# Nanobody replacements against a Planctomycetota acyl-CoA thioesterase

Target, an acyl-CoA thioesterase from a Planctomycetota bacterium (possibly a single domain): MAGFAKEFQVRSYELDSLGHLNNAVFFSYLEEATWQALADRGLPFRGFAQLGWWPVVVHAALDFHVELLPGDVVEVRGWPESYGNTSMSLGYEIVRVSDGAKAASGRRVWVITLTGGGKIPVPQELREALGEPC

Starting nanobody, numbered sequentially rather than by an antibody scheme: EVQLVESGGGQVETGGSLRLSCQASGSILGIYVEAWFRQRPGKEREFVATINGANGKTTYGSSVKGRFTISRDNAKSTVYLQMNSLKPEDTAVYYCYAGKKTKYSWGQGTQVTVSS

Modelled complex:
């Protein structure tokens, strides 16, 4: 089951000084959408501490194409792009539902680590939850 | 808070075997992951093996898969690393690790030297 999608509504308190969705909040949507997808697939955030390993974001980048306003509904789409030894890349798009406009696109890179420790190979359970690369 | 002590390091010839032990000073109940890492001369510390405390699943680094085996003895509060078919590139200080939720412990390390 490669790829996932989650909906968010832009809130009035998530705006920048120009009245548009703050660019930092786009990244928050990526994070939340990803955790919601993992939860649906048997890796809920609350249980993650008991696994003893964590995906740590080491790179995150977005290109912003369309400004978003309060009340806009967006679909955050994510998918695995590649699996390295101890790292993996996730691709993302954020699409405004009303007209299908691509508001943002980009990627995040995870490194899988032990708490307070070093990198480990991408766990099989994580690969199974996120699926084959798109 | 768990204190970890490694033992079993030493010098061995290429093709030989060693068994490392990592003894915990307290209960290992609730430890989620135990692992071995190593630091080769001039290199960063790198992953060797893990064992999950809840389900016993193991994971190995690509350079050691098939040659090394991690195991756990709950009665002795000890984790082992059986190292077979040793190569000079396995020469390193080996560290054990134990993680429990947001807390963790490292051992002080044990030297393994593999001669040609």
């Amino acid at each position: 089951m490669a790829g996932f999608a989650k909906e968010f509504q832009v809130r009035s308190y998530e705006l920048d000084s120009l009245g548009h969705l703050n660019n930092a909040v786009f990244f928050s949507y990526l994070e939340e959408a990803t955790w919601q997808a993992l939860a649906d697939r048997g890796l809920p955030f609350r249980g993650f501490a008991q696994l003893g390993w964590w995906p740590v974001v080491v790179h995150a980048a977005l290109d912003f194409h369309v400004e978003l306003l309060p009340g806009d509904v967006v679909e955050v789409r994510g998918w695995p792009e590649s699996y390295g030894n101890t790292s993996m890349s996730l691709g993302y798009e954020i699409v405004r539902v009303s007209d299908g406009a691509k508001a943002a696109s980009g990627r995040r890179v995870w490194v899988i680590t032990l708490t307070g420790g070093g990198k480990i190979p991408v766990p099989q359970e994580l690969r199974e939850a996120l699926g084959e690369p798109c | 808070e768990v204190q970890l002590v490694e033992s079993g390091g030493g010098q061995v010839e290429t093709g030989g075997s060693l068994r490392l032990s990592c003894q915990a000073s307290g209960s290992i109940l609730g430890i989620y992951v135990e692992a071995w890492f190593r630091q080769r001369p001039g290199k960063e510390r790198e992953f060797v093996a893990t064992i999950n405390g809840a389900n016993g699943k193991t994971t190995y680094g690509s350079s050691v898969k098939g040659r090394f085996t991690i195991s756990r003895d709950n009665a002795k509060s000890t984790v082992y690393l059986q190292m077979n078919s040793l190569k000079p590139e396995d020469t390193a200080v080996y560290y054990c690790y134990a993680g429990k939720k947001t807390k963790y412990s490292w051992g002080q390390g044990t030297q393994v030297t593999v001669s040609s």

The site centred on the target's L114–P121 stretch of strand and loop, with A49–W53 and a helix bearing Q124, E125 and E128 nearby. The nanobody's framework residues F37, F47 and W106 lay along that stretch, together with T59 of CDR2 and Y97 and Y104 of CDR3.

All structures and outcomes here were computed, and no binding was measured. Each mutant was made from the running best and compared with it. Replacements always refer to the nanobody.

## Y97→F + K101→R

In CDR3, Y97 packed against target L114 and T115 and hydrogen-bonded to the T115 backbone, while K101 grazed target A49 and T115. The mutant scored below the starting design and was dropped.

The model found no reliable placement for it. Phenylalanine lacks the hydroxyl that probably made the backbone bond, though R101 may also have contributed.

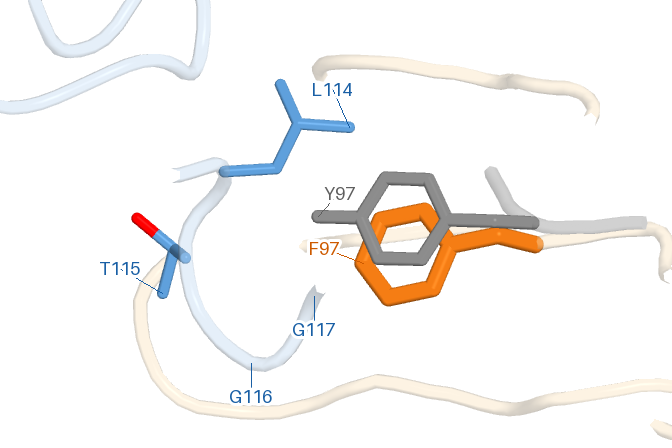
Y97→F beside target L114–G117, with the old side chain gray, the new one orange and the target's residues blue. These views use one predicted model apiece and draw its polar contacts as dashes; only those that persist from model to model count as bonds in the text.

## Y97→R + K101→L

The same two residues, one held against target L114 and T115 and the other at the rim, became arginine and leucine. The result was a large predicted loss, and the starting design stayed.

Again the binding position was uncertain. Arginine would give up the ring as well as the hydroxyl, which may explain the steeper fall, but neither mutant separated position 97 from 101.

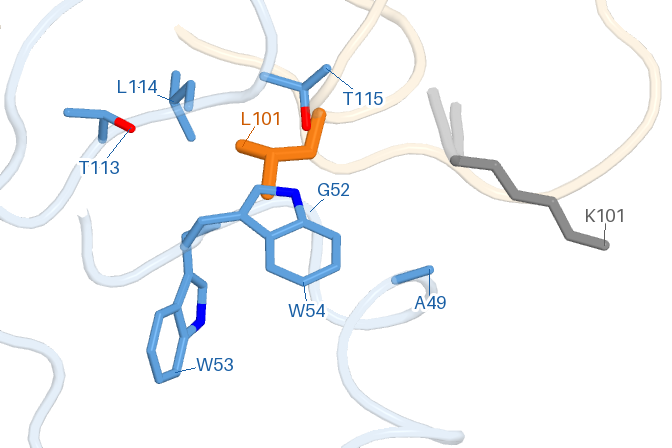
K101→L, overlaid on the earlier design's pose, near target A49, G52–W54 and T113–T115.

## T50→L

T50 in CDR2 had no lasting contact with the target. Predicted affinity was higher with leucine, and this mutant became the running best.

L50 packed against target I120, and the nanobody's Y97 gained packing and a backbone hydrogen bond at target G116. A longer, nonpolar side chain plausibly suited the hydrophobic surface that threonine had left uncovered.

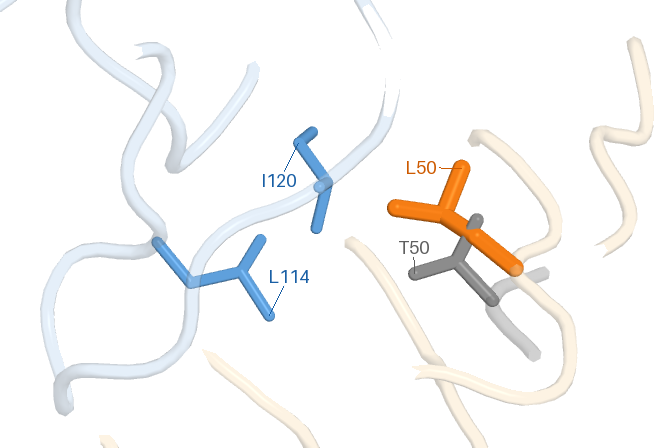
T50→L with target L114 and I120.

## T102→K

T102 in CDR3 only brushed target T115. Lysine scored level with the running best and was not kept.

K102 made equally little contact, so it probably faced mostly solvent. The nanobody's Y97 and W106 lost their hydrogen bonds to target G116 at no evident cost.

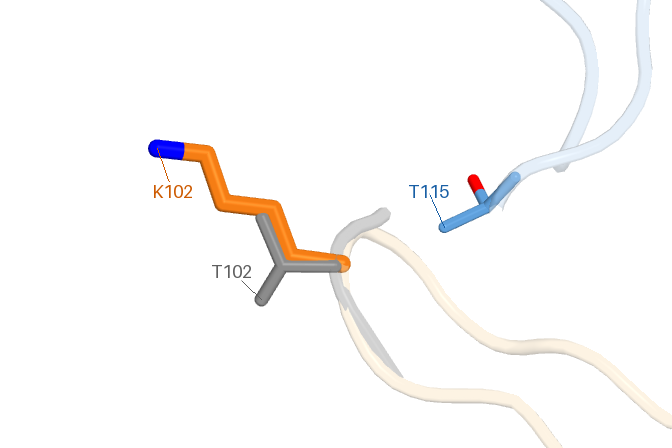
T102→K next to target T115.

## V33→T + G99→F

V33 in CDR1 rested on target L51 and G52, and G99 in CDR3 scarcely reached G52. Together the replacements were predicted to be helpful, and both were carried forward.

T33 hydrogen-bonded to the target's L51 backbone, and F99 spread over target Q50, L51, G52 and T115. Threonine offers a hydroxyl in a valine-sized shape, and the ring likely filled space left by glycine, but their shares of the gain are unknown. CDR2 also shifted: K57 and T58 reached target E128 and Q124, respectively, while L50 left target I120.

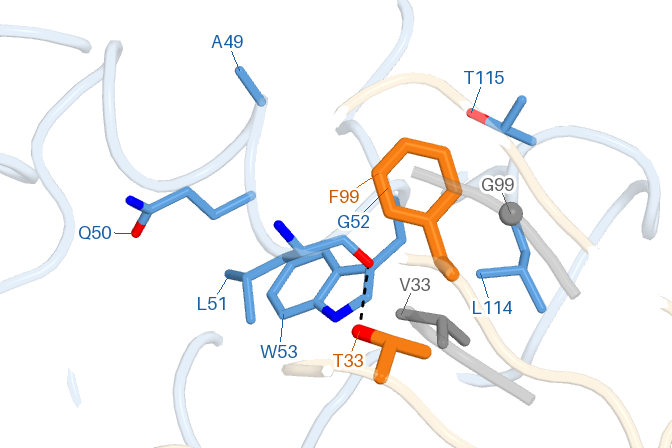
V33→T + G99→F among target A49–W53, L114 and T115.

## Y32→R + G53→V

Y32 in CDR1 leaned on target Q50, and the nanobody's G53 in CDR2 had no regular partner. By the model, the mutant was about as likely to bind as the running best, which stayed.

R32 hydrogen-bonded to target Q50 and packed on both Q50 and L51, while V53 remained out of contact. The extra contacts brought no net benefit.

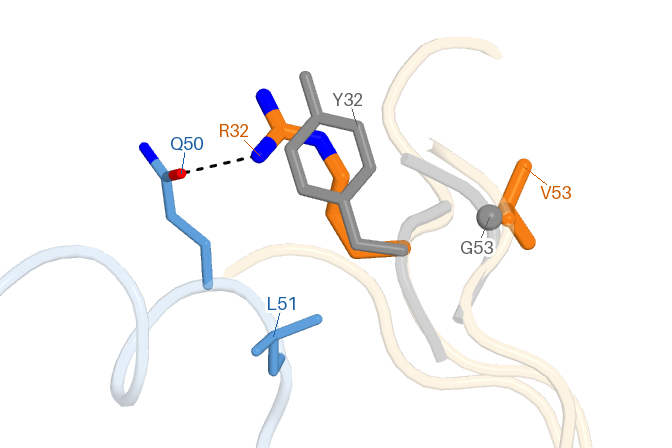
Y32→R + G53→V with target Q50 and L51.

## K57→S + Y104→W

K57 in CDR2 lay along target Q124, E125 and E128 and formed a salt bridge with E128. Y104 in CDR3 covered target T115 and G116. This pair lowered predicted affinity and was discarded.

W104 kept the tyrosine's contacts, but S57 managed only a hydrogen bond to target E125. The nanobody's T58 and T59 also lost their bonds to target Q124. Removing a long, positive side chain from an acidic helix is the likelier cause, although the bulkier tryptophan cannot be excluded.

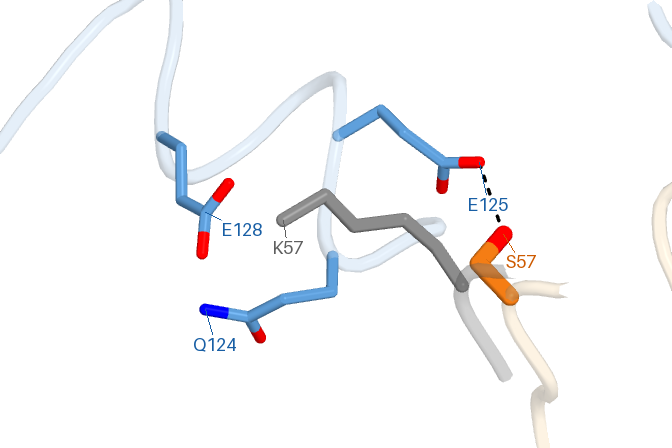
K57→S facing target Q124, E125 and E128.

## Y32→R

Here the tyrosine resting on target Q50 was replaced alone. The change was predicted to be harmless but no improvement, so Y32 stayed.

R32 packed against target Q50 and L51, this time without the hydrogen bond. Together with the earlier pair, this suggested that neither R32 nor V53 mattered much.

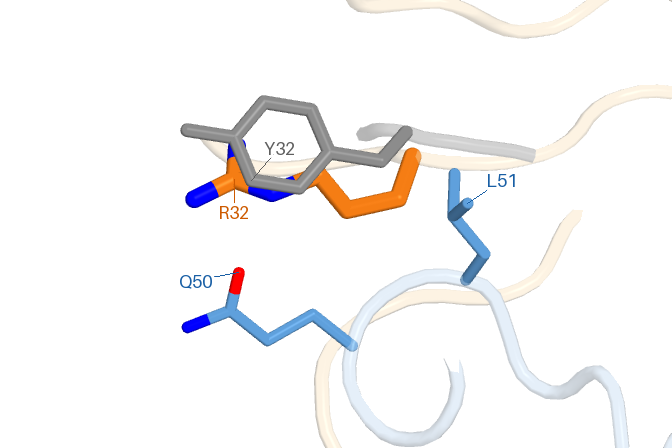
Y32→R against target Q50 and L51.

## N52→L + F99→Y

The nanobody's N52 in CDR2 hydrogen-bonded to target E125, and F99 covered target Q50–G52 and T115. The mutant scored far below the running best and was set aside.

Y99 retained that packing and added a bond to the target's A49 backbone. L52 packed on target W53 but could not hydrogen-bond to E125, and the nanobody's K57 moved its salt bridge from target E128 to E125. A nonpolar group beside a carboxylate may have unsettled this polar network.

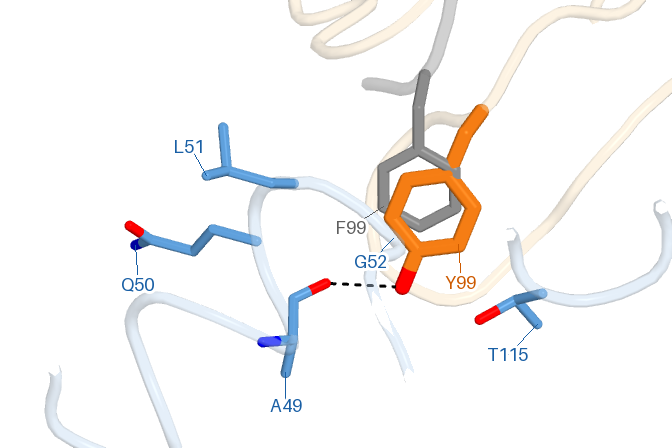
F99→Y over target A49–G52 and T115.

## N52→D + F99→Y

The asparagine bonded to target E125 became aspartate, again with tyrosine replacing the ring on target Q50–G52 and T115. The model rated this mutant less likely to bind, so the running best was unchanged.

D52 put a negative charge close to target E125, and K57 lost its packing along that helix. Y99 again bonded to the target's A49 backbone. Both mutants fit a need for a hydrogen-bond donor at nanobody position 52, but both carried Y99, which could also have been costly.

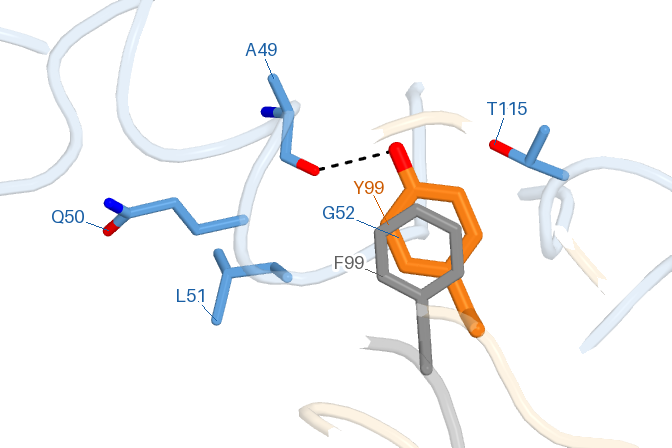
F99→Y, from the N52→D pair, with target A49–G52 and T115.

## Y32→H

Histidine put a smaller ring in place of the tyrosine on target Q50. Predicted affinity was essentially unchanged, and the replacement was not adopted.

Like arginine, H32 touched target Q50 and L51. The position appeared to accept quite different side chains without favoring any.

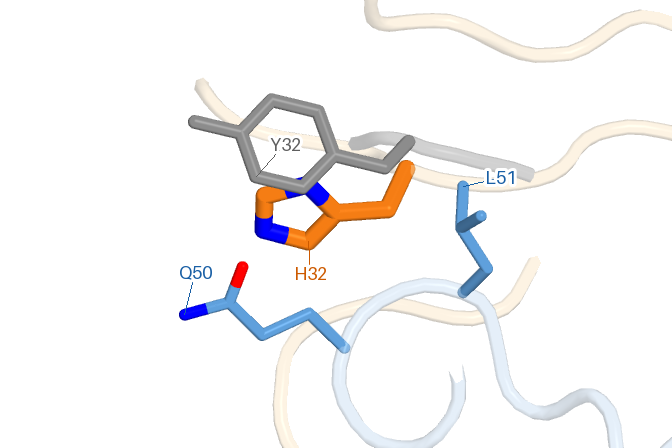
Y32→H alongside target Q50 and L51.

## T33→D

T33 in CDR1 was hydrogen-bonded to the target's L51 backbone. Aspartate was predicted to be harmful, and threonine stayed.

D33 made only faint contact with target L51, and the bond from the nanobody's N52 to target E125 disappeared too. Aspartate normally cannot donate a side-chain hydrogen bond, and its charge probably sat poorly among nonpolar neighbors.

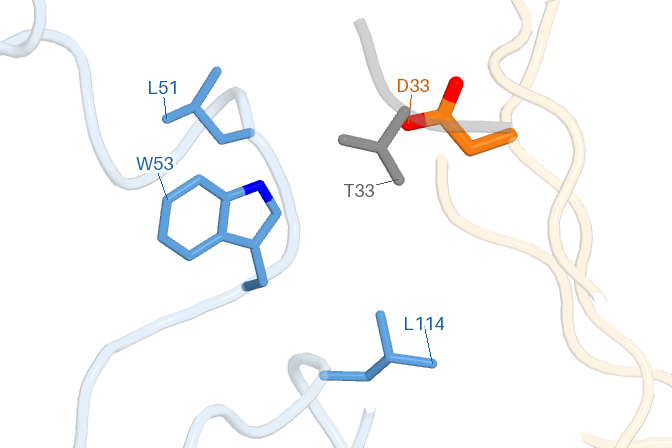
T33→D amid target L51, W53 and L114.

## Y104→Q

Y104 in CDR3 lay over target T115 and G116. Glutamine brought neither a predicted gain nor a loss, and was not retained.

Q104 hardly reached either residue, so the aromatic packing seemed dispensable. That tolerance also pointed toward K57→S as the source of the loss in the K57→S + Y104→W mutant.

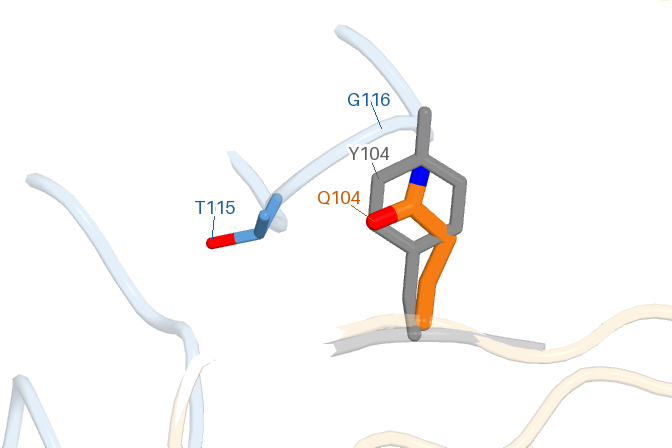
Y104→Q near target T115 and G116.

## Y32→N + T33→M

In CDR1, Y32 touched target Q50 and T33 bonded to the target's L51 backbone. The double mutant scored below the running best and went no further.

N32 still packed on target Q50, whereas M33 gave up the hydrogen bond and packed on target L114. Since position 32 had tolerated other replacements, the lost hydroxyl or added bulk at 33 was the more probable cause.

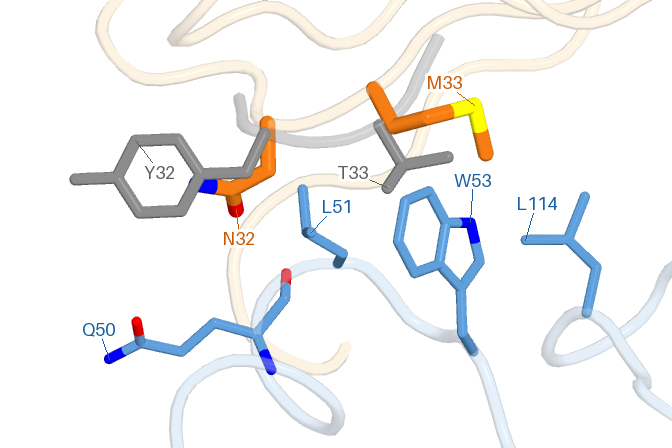
Y32→N + T33→M with target Q50, L51, W53 and L114.

## L29→S + N55→T

L29 in CDR1 made no consistent target contact, and N55 in CDR2 just skimmed target E125. The pair gave a predicted gain and became the running best.

T55 hydrogen-bonded to target E125. S29 stayed off the interface, but nearby I31 now packed on target L51, and T33 added a hydrogen bond to target W53 and packing on L114. The new E125 bond may have helped, though N55 had made one in several mutants that did not improve. S29 may instead have let CDR1 settle, and the two effects were not separated.

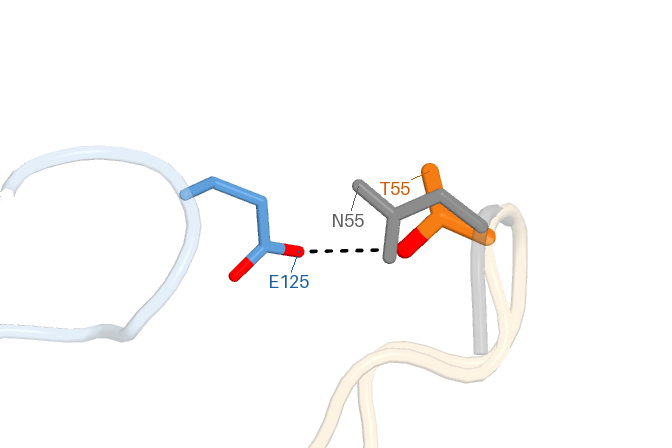
N55→T beside target E125.

## The overall best design

The L29→S + N55→T mutant, which also carried T50→L, V33→T and G99→F, was the overall best. It scored far above the starting design, and its interface was modelled with confidence.

Final sequence: EVQLVESGGGQVETGGSLRLSCQASGSISGIYTEAWFRQRPGKEREFVALINGATGKTTYGSSVKGRFTISRDNAKSTVYLQMNSLKPEDTAVYYCYAFKKTKYSWGQGTQVTVSS

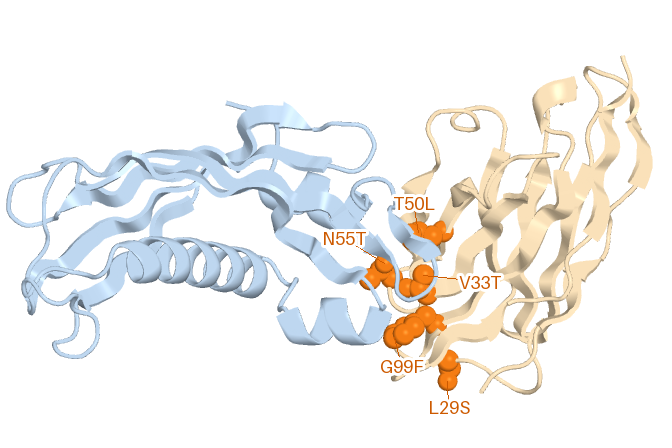
The final complex, with the target pale blue, the nanobody pale orange and the side chains that differ from the start as orange spheres.

## What the target wants from a binder

Along the target's L114–P121 stretch, the predictions favored nonpolar cover, supplied by the nanobody's F37, F47 and Y97, with Y97 also bonding to the target's T115 backbone. Leucine was preferred to threonine at nanobody position 50, although its I120 contact did not persist.

At the target's Q50–W53 patch, they favored a small hydroxyl-bearing residue at nanobody position 33 combined with phenylalanine at 99, while I31 added packing. Against the target's Q124–E128 helix, they favored hydrogen-bond donors and a positive charge: the nanobody's N52 and T55 for E125, K57 for E128, and T58 and T59 for Q124.

Nanobody positions 32, 53, 102 and 104 tolerated changes without predicted benefit. The predictions disfavored aspartate at 33 and, from paired replacements only, methionine at 33, leucine or aspartate at 52 alongside Y99, serine at 57, and replacing Y97 together with K101.